The target was acyl carrier protein: MDELKQIFSSVTGMKVEDINDNISRDNNDDVWDSFAHLMLISEIEDKLKIKFTMEEVEGIRNFKQLNDIAAKKRG

The starting binder was a nanobody, with residues numbered sequentially along each chain rather than by an antibody scheme: QVQLVESGGGLVRTGGSLRLSCAASGSLSGSRPEKWYRQAPGLQREWIATILPYGRVYYASSVEGRFTGSRENEETVYLYLNNLEPEDTAVYYCEVLDFDRRRSYWGQGTQVTVSS

Structure prediction before any mutation:
Amino acid sequence: MDELKQIFSSVTGMKVEDINDNISRDNNDDVWDSFAHLMLISEIEDKLKIKFTMEEVEGIRNFKQLNDIAAKKRG
Amino acid sequence: QVQLVESGGGLVRTGGSLRLSCAASGSLSGSRPEKWYRQAPGLQREWIATILPYGRVYYASSVEGRFTGSRENEETVYLYLNNLEPEDTAVYYCEVLDFDRRRSYWGQGTQVTVSS
């Protein structure tokens, strides 16, 4: 949980305290653009030892989805 | 400016293999995503693979199982094309995503031609 927010913060530059479920690629497209999204996926897979499917990579649009999917994959 | 050059294309028979790569002019810092596309005459450019900085690769269904992306190090990525078919004939392009600059760089393309 905190680890995911730390990864998100390091990639997007957003402060950890500002990260919440409403953060989305639509309302934060300056920092969570397509470049950041691919870096996020890569960092999360590496550091949390999980794998996203291509459908998940394409379908994640907000932090709630990212967190929920990552949590399910960690067990 | 960073310039990309694809290499490894050529003429092969059906069932053959090629190894493609992208080289950048000058040094690019850090790991970066690399994407591969292809375009056959008269068709739209088709995404075929994305190689992430830590080596994870995503493939289009049309090439999965036959093409393999491999990140050897921060600067060196190969795309292995195996079991090639005439339908794989296309110009193959790499795109490198520079996260720090928030821009992509494209190569000029390398021709792959698969004969029956």
């Amino acid at each position: 949980m905190d680890e995911l927010k730390q990864i998100f913060s390091s990639v997007t530059g957003m402060k950890v305290e500002d990260i919440n479920d409403n953060i989305s690629r639509d309302n934060n497209d300056d920092v969570w653009d397509s470049f950041a999204h691919l870096m996020l996926i890569s960092e999360i897979e590496d550091k949390l030892k999980i794998k996203f499917t291509m459908e998940e990579v394409e379908g994640i649009r907000n932090f709630k989805q990212l967190n929920d999917i990552a949590a399910k994959k960690r067990g | 400016q960073v310039q990309l050059v694809e290499s490894g294309g050529g003429l092969v028979r059906t069932g053959g293999s090629l190894r493609l790569s992208c080289a950048a002019s000058g040094s690019l810092s850090g790991s970066r995503p690399e994407k591969w596309y292809r375009q056959a005459p008269g068709l739209q450019r088709e995404w075929i693979a994305t190689i992430l900085p830590y080596g994870r690769v995503y493939y289009a269904s049309s090439v999965e199982g036959r093409f393999t992306g491999s990140r050897e190090n921060e600067e060196t990525v190969y795309l292995y094309l195996n079991n090639l078919e005439p339908e794989d004939t296309a110009v193959y392009y790499c795109e490198v995503l520079d996260f720090d600059r928030r821009r992509s760089y494209w190569g000029q393309g390398t021709q792959v031609t698969v004969s029956s």

None of these binders was made or assayed; all structures and effects on binding are computed predictions.

The first round combined R56H, L97N and R102S. In the starting binder, R56 lay against the target's like-charged K51 and hydrogen-bonded to the backbone of target F52. L97 and R102 both touched target F35, and R102 also formed a salt bridge with target D33. Following these substitutions, the binder was predicted to bind more weakly, and the starting design remained the template, the best design so far. No reliable pose emerged. Polar anchors and a hydrophobic contact had been altered together, so the loss could not be traced to one change.

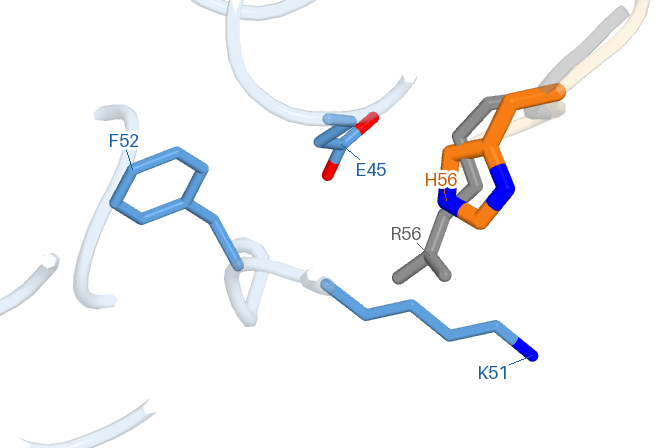
R56H overlaid on the earlier pose near target E45, K51 and F52, with the old side chain gray, the new one orange and target residues blue. Here and below, any dashes link polar atoms that lie close in one sampled model; a bond that most other predictions lack is treated as absent in the text.

Round two paired R56W with Y58F. Binder Y58 rested on the target's M54 and V57 and hydrogen-bonded to its E45 and to the F52 backbone, which R56 also held. After these substitutions, the binder was expected to bind more loosely, and the template stood. The model again could not place it with confidence. Giving up both side-chain bonds to that backbone at once may have left CDR2 poorly anchored.

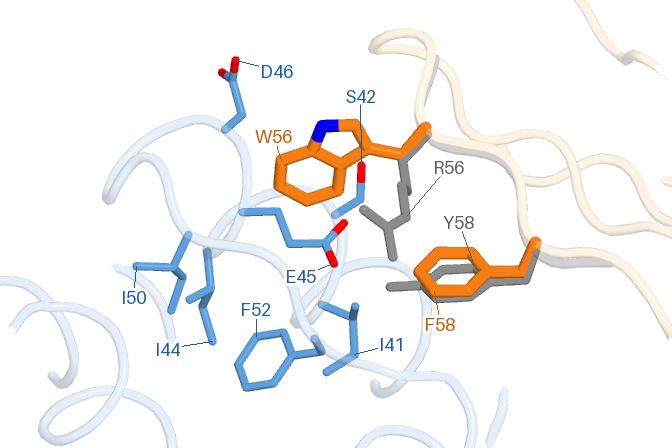
Y58F and R56W overlaid on the earlier pose, with target S42, E45, D46 and F52 among the residues drawn.

Round three tested Y54K alone. The tyrosine, in CDR2, lay against the target's S42, E43 and D46 and hydrogen-bonded to E43. Here the substitution raised predicted binding greatly, and the variant became the template. K54 formed salt bridges with both E43 and D46, and its backbone hydrogen-bonded to S42. The close approach of binder R56 to target K51 also eased. Two carboxylates on one helix face probably suited a flexible cation much better than a neutral ring.

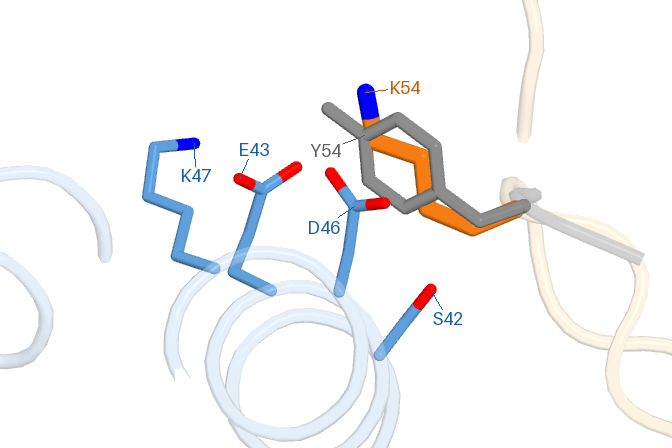
Y54K beside target S42, E43, D46 and K47.

Round four made Y58F by itself, removing the hydroxyl that bonded to the target's E45 and F52 backbone. Following this substitution, the binder was predicted to bind more strongly, and F58 was carried forward. The ring stayed on target M54 and V57, while both hydrogen bonds disappeared. A hydroxyl must shed water to enter an interface, and its bonds here may not have repaid that cost. The result also cast suspicion on R56W in round two, although that template had lacked K54.

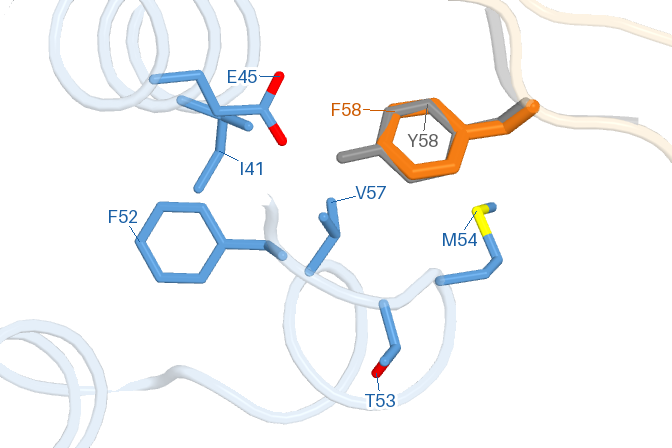
Y58F among target I41, E45, F52, T53, M54 and V57.

Round five brought P33A in CDR1 together with F99L and D100R in CDR3. P33 had touched the target's L38 and M39, F99 had covered its V11, F35, A36 and M39, and D100 had no stable partner. After these substitutions, the binder was expected to bind more tightly, and all three entered the template. A33 only grazed L38, L99 settled on F35, L38 and M39, and R100 reached M39, which binder P53 no longer touched. Leucine may have fitted the hydrophobic patch better, or replacing an acid with a base may have suited this acidic target; neither effect was isolated.

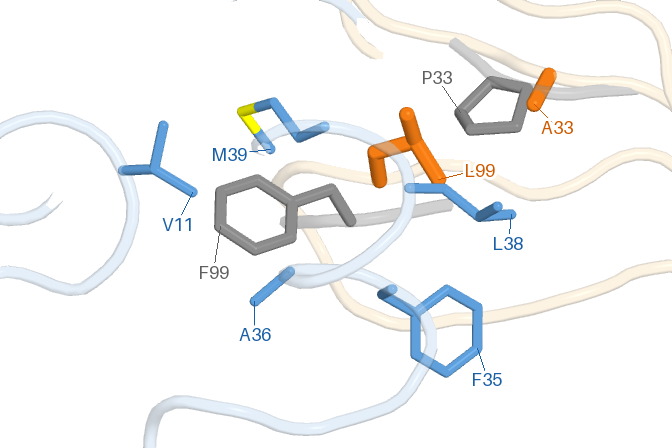
F99L and P33A near target V11, F35, A36, L38 and M39.

Round six introduced L52F, F58I and R100L. Binder L52 sat on the target's L38 and S42, F58 on its T53, M54 and V57, and R100 on its M39. Here the substitutions lowered predicted binding and were set aside. The new phenylalanine additionally reached target I41 and V57, I58 lost T53, and L100 kept M39. Broader contact at position 52 thus did not secure a gain, perhaps because of crowding, or because the ring at 58 or the charge at 100 was missed.

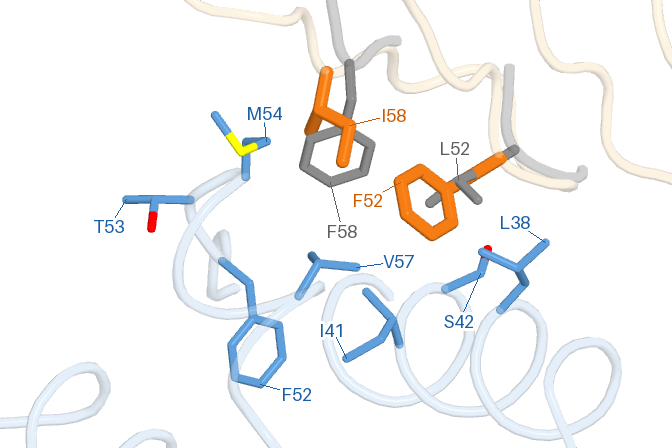
L52F and F58I with target L38, I41, S42, M54 and V57 among the surrounding residues.

Round seven made the single substitution L52H, at the leucine resting on target L38 and S42. Following it, the binder was predicted to bind far more weakly, and the template was unchanged. No dependable pose was found. Histidine's polar nitrogens need hydrogen-bond partners, which the surface around target L38 probably could not supply.

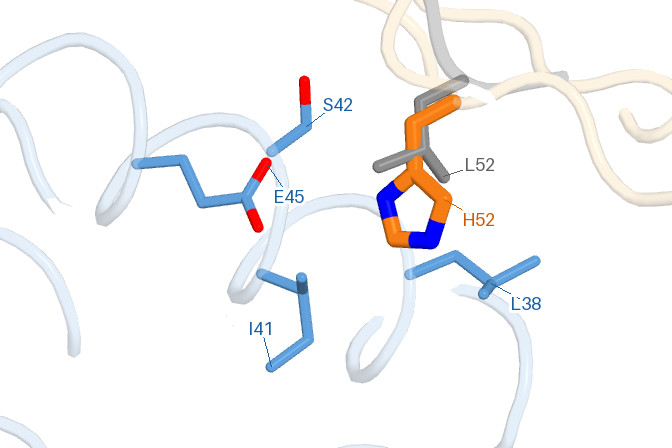
L52H overlaid on the earlier pose beside target L38, I41, S42 and E45.

Round eight combined R56K with F58Y. In the template, R56 now formed a salt bridge with target E45, besides touching target K51 and bonding to the F52 backbone, while F58 covered target T53, M54 and V57. After these substitutions, the binder was expected to bind much more loosely, and neither was kept. K56 preserved the salt bridge and backbone bond but no longer lay against E45 and K51, and Y58 regained its two hydrogen bonds. The restored hydroxyl was a plausible liability, given round four, and lysine may also have been a poor stand-in for arginine's broad, flat guanidinium group.

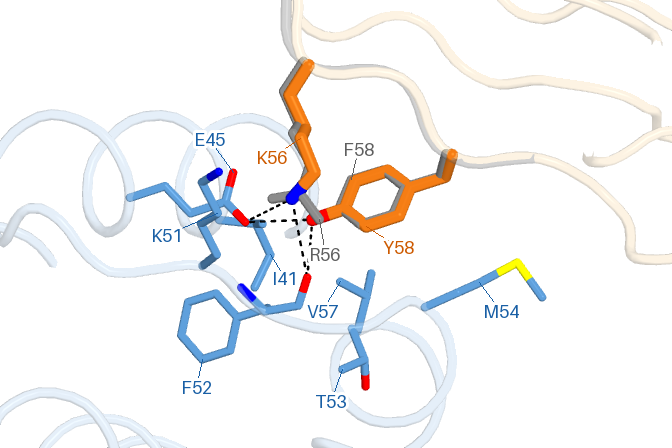
F58Y and R56K near target E45, K51, F52, M54 and V57.

Round nine made S31I in CDR1 and R101N in CDR3, where neither original residue had a lasting contact with the target. Here the substitutions raised predicted binding, and both joined the template. I31 merely brushed target M39, N101 stayed out of contact, and binder R100 loosened from M39. These contacts did not explain the gain, which may have come from loop shape.

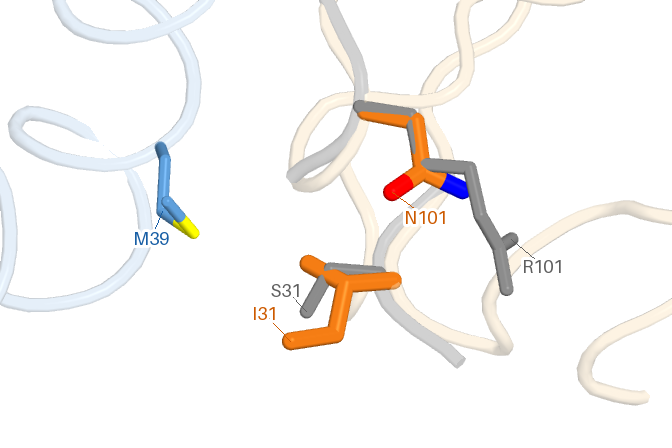
S31I and R101N, shown with target M39.

Round ten tested F58D with R100Y. F58 lay across the target's T53, M54 and V57, whereas R100 only skimmed its M39. Following these substitutions, the binder was predicted to bind more weakly, so the template was retained. D58 touched only M54, Y100 found no steady partner, and binder R56 left target K51. A short carboxylate probably covered the nonpolar patch poorly and may have been repelled by target E45, though the lost charge at position 100 could also have mattered.

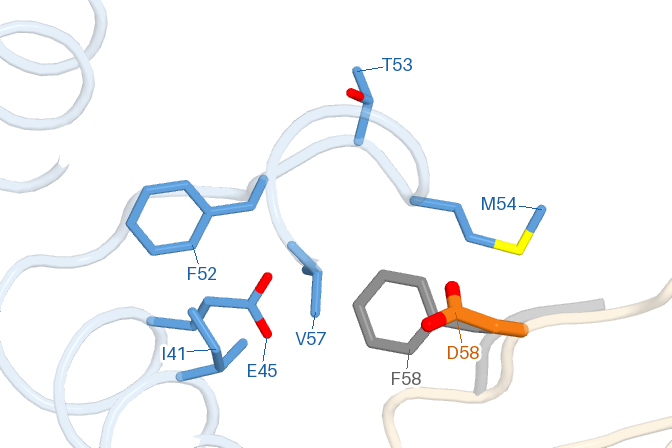
F58D among target I41, E45, F52, T53, M54 and V57.

Round eleven paired L52E with S104K. L52 contacted the target's L38 and S42, and S104, in CDR3, was at the fringe of target F35. After these substitutions, the binder was expected to bind much more loosely, and both were discarded. Its position on the target was uncertain. The glutamate was the likelier cause, since it would put a charge on a hydrophobic contact near target E45, but it was not tested alone.

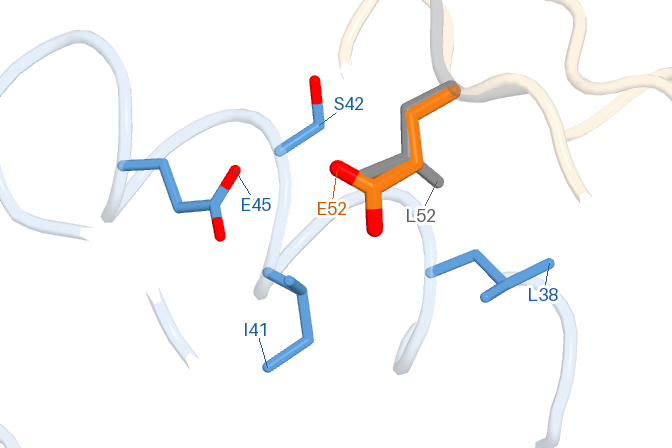
L52E overlaid on the earlier pose near target L38, I41, S42 and E45.

Round twelve combined F58Y, L99H and S104P. F58 covered the target's T53, M54 and V57, L99 spanned its F35, L38 and M39, and S104 lightly touched F35. Here the substitutions lowered predicted binding sharply, leaving the template in place. Y58 bonded to E45 but lost T53, H99 kept only F35, and P104 made no stable contact. Binder P53 regained target M39, but binder R102 lost F35 and its hydrogen bonds to the backbone of target D30 and V31. A polar ring at 99 or a rigid proline at 104 may have unseated CDR3, adding to the likely cost of the hydroxyl.

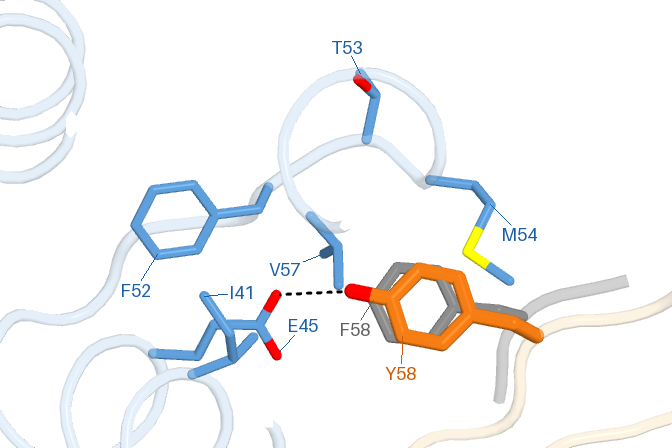
F58Y with target I41, E45, F52, T53, M54 and V57.

Round thirteen made L52K and R56K, replacing the binder's leucine on target L38 and S42 and its arginine on target E45, K51 and F52. Following these substitutions, the binder was predicted to bind far more weakly, and they were dropped. No trustworthy pose was obtained. Unlike the lysine at 54, one at 52 would have faced a hydrophobic side chain, where burying a charge is costly, although R56K may have shared the blame.

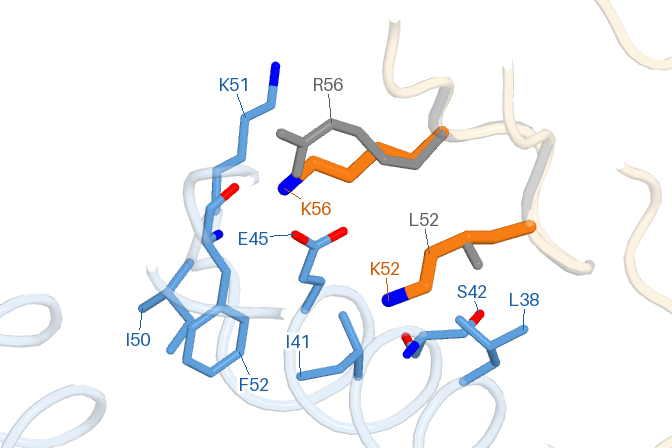
L52K and R56K overlaid on the earlier pose, with target L38, S42, E45, K51 and F52 among the residues drawn.

Round fourteen tested P53A alone, at a CDR2 proline whose only partner was target S42. After this substitution, the binder was expected to bind much more loosely, and the proline stayed. A53 had no steady contact, binder L52 slipped off target L38, and binder R102 lost its bond to the target's D30 backbone. Binder K54 moved away from like-charged target K47, evidently without compensating. Such widespread effects suggested that the proline held the loop in shape for its neighbours.

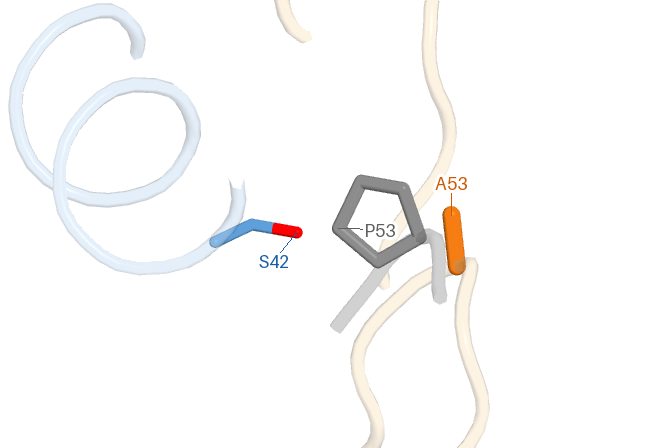
P53A beside target S42.

Round fifteen paired R102D with R103G in CDR3. R102 formed a salt bridge with the target's D33, bonded to its D30 and V31 backbone and lay on its F35, which R103 only grazed. Here the substitutions lowered predicted binding greatly and were rejected. D102 still touched F35, but the salt bridge and backbone bonds were gone and its carboxylate sat close to that of D33. G103 remained peripheral. Turning attraction into repulsion was the probable cause, though glycine may also have loosened the loop.

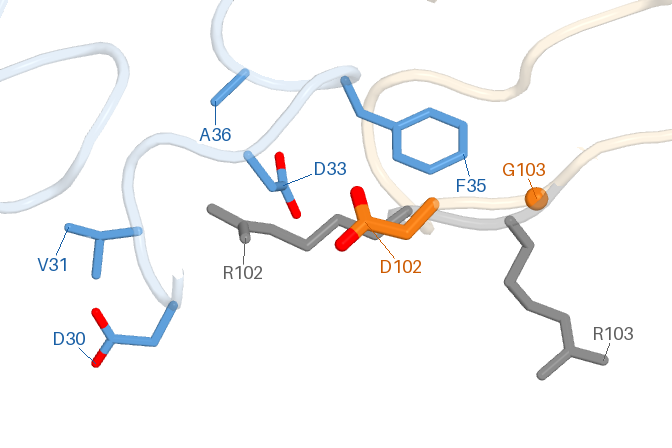
R102D and R103G near target D30, V31, D33, F35 and A36.

Round sixteen introduced R56K, L99A and R102K. The two arginines each held a target carboxylate and a stretch of backbone, and L99 covered target F35, L38 and M39. Following these substitutions, the binder was predicted to bind far more weakly, and the template held. The complex could not be modelled with confidence. Both charges were conserved, but lysine offers fewer hydrogen-bond donors than arginine and alanine covers little surface, so any of the three could have contributed.

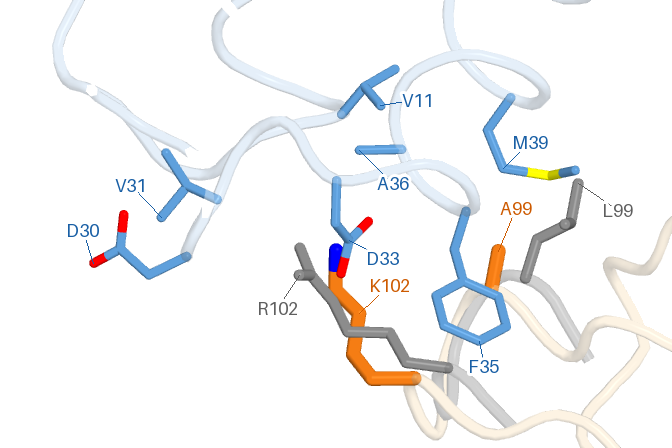
R102K and L99A with target D30, V31, D33, F35 and M39 among the residues drawn.

Round seventeen combined P53F, R56D and L99V. P53 touched the target's S42, R56 paired with its E45, and L99 lay on its F35, L38 and M39. After these substitutions, the binder was expected to bind much more loosely, and none was adopted. There was no convincing pose to inspect. Loss of the proline's restraint, an acid facing E45 and valine's shorter reach were all plausible causes.

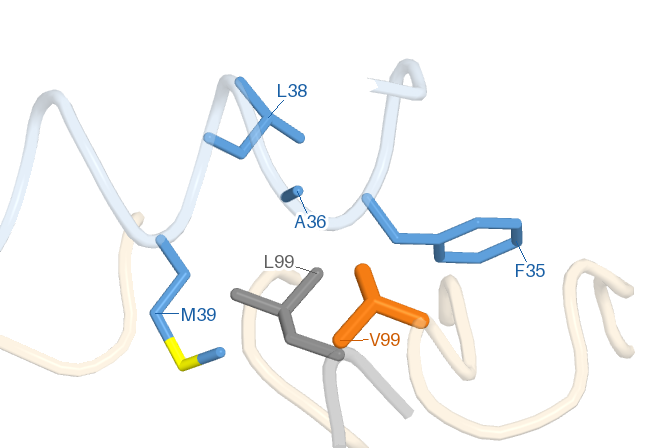
L99V overlaid on the earlier pose near target F35, A36, L38 and M39.

The best design overall was the template from round nine: QVQLVESGGGLVRTGGSLRLSCAASGSLSGIRAEKWYRQAPGLQREWIATILPKGRVFYASSVEGRFTGSRENEETVYLYLNNLEPEDTAVYYCEVLDLRNRRSYWGQGTQVTVSS

It carried S31I, P33A, Y54K, Y58F, F99L, D100R and R101N. Its interface was modelled with confidence, and its predicted binding was far stronger than that of the starting nanobody.

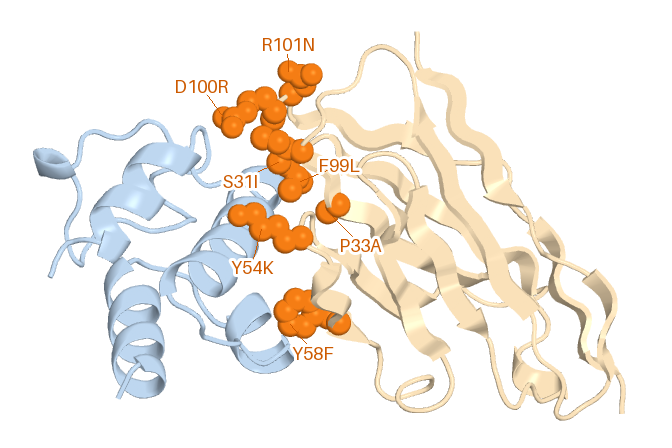
The whole final complex, with the target pale blue, the binder pale orange and the side chains that differ from the start as orange spheres.

The predictions favored a binder that covered two hydrophobic patches and placed positive charges at the acidic sites around them. On the target's F35, L38 and M39, they favored leucines at binder positions 52, 97 and 99. On the target's M54 and V57, they favored phenylalanine over tyrosine at 58, with framework W47 also resting on M54. Lysine at 54 paired with target E43 and D46 and gave the largest predicted gain. Arginines at 56 and 102 each joined a salt bridge, to target E45 and D33 respectively, with hydrogen bonding to the target's backbone, and proline at 53 appeared to brace CDR2.

The predictions disfavored polar or charged side chains at binder positions 52 and 99, a hydroxyl or acid at 58, acids facing the target's carboxylates, and loss of P53. Every variant that replaced R56 or R102, even with lysine, also fared worse. Those arginines were only ever changed alongside other residues, as were L97 and L99, so the evidence was firmest for the positions tested singly: L52, P53, K54 and F58.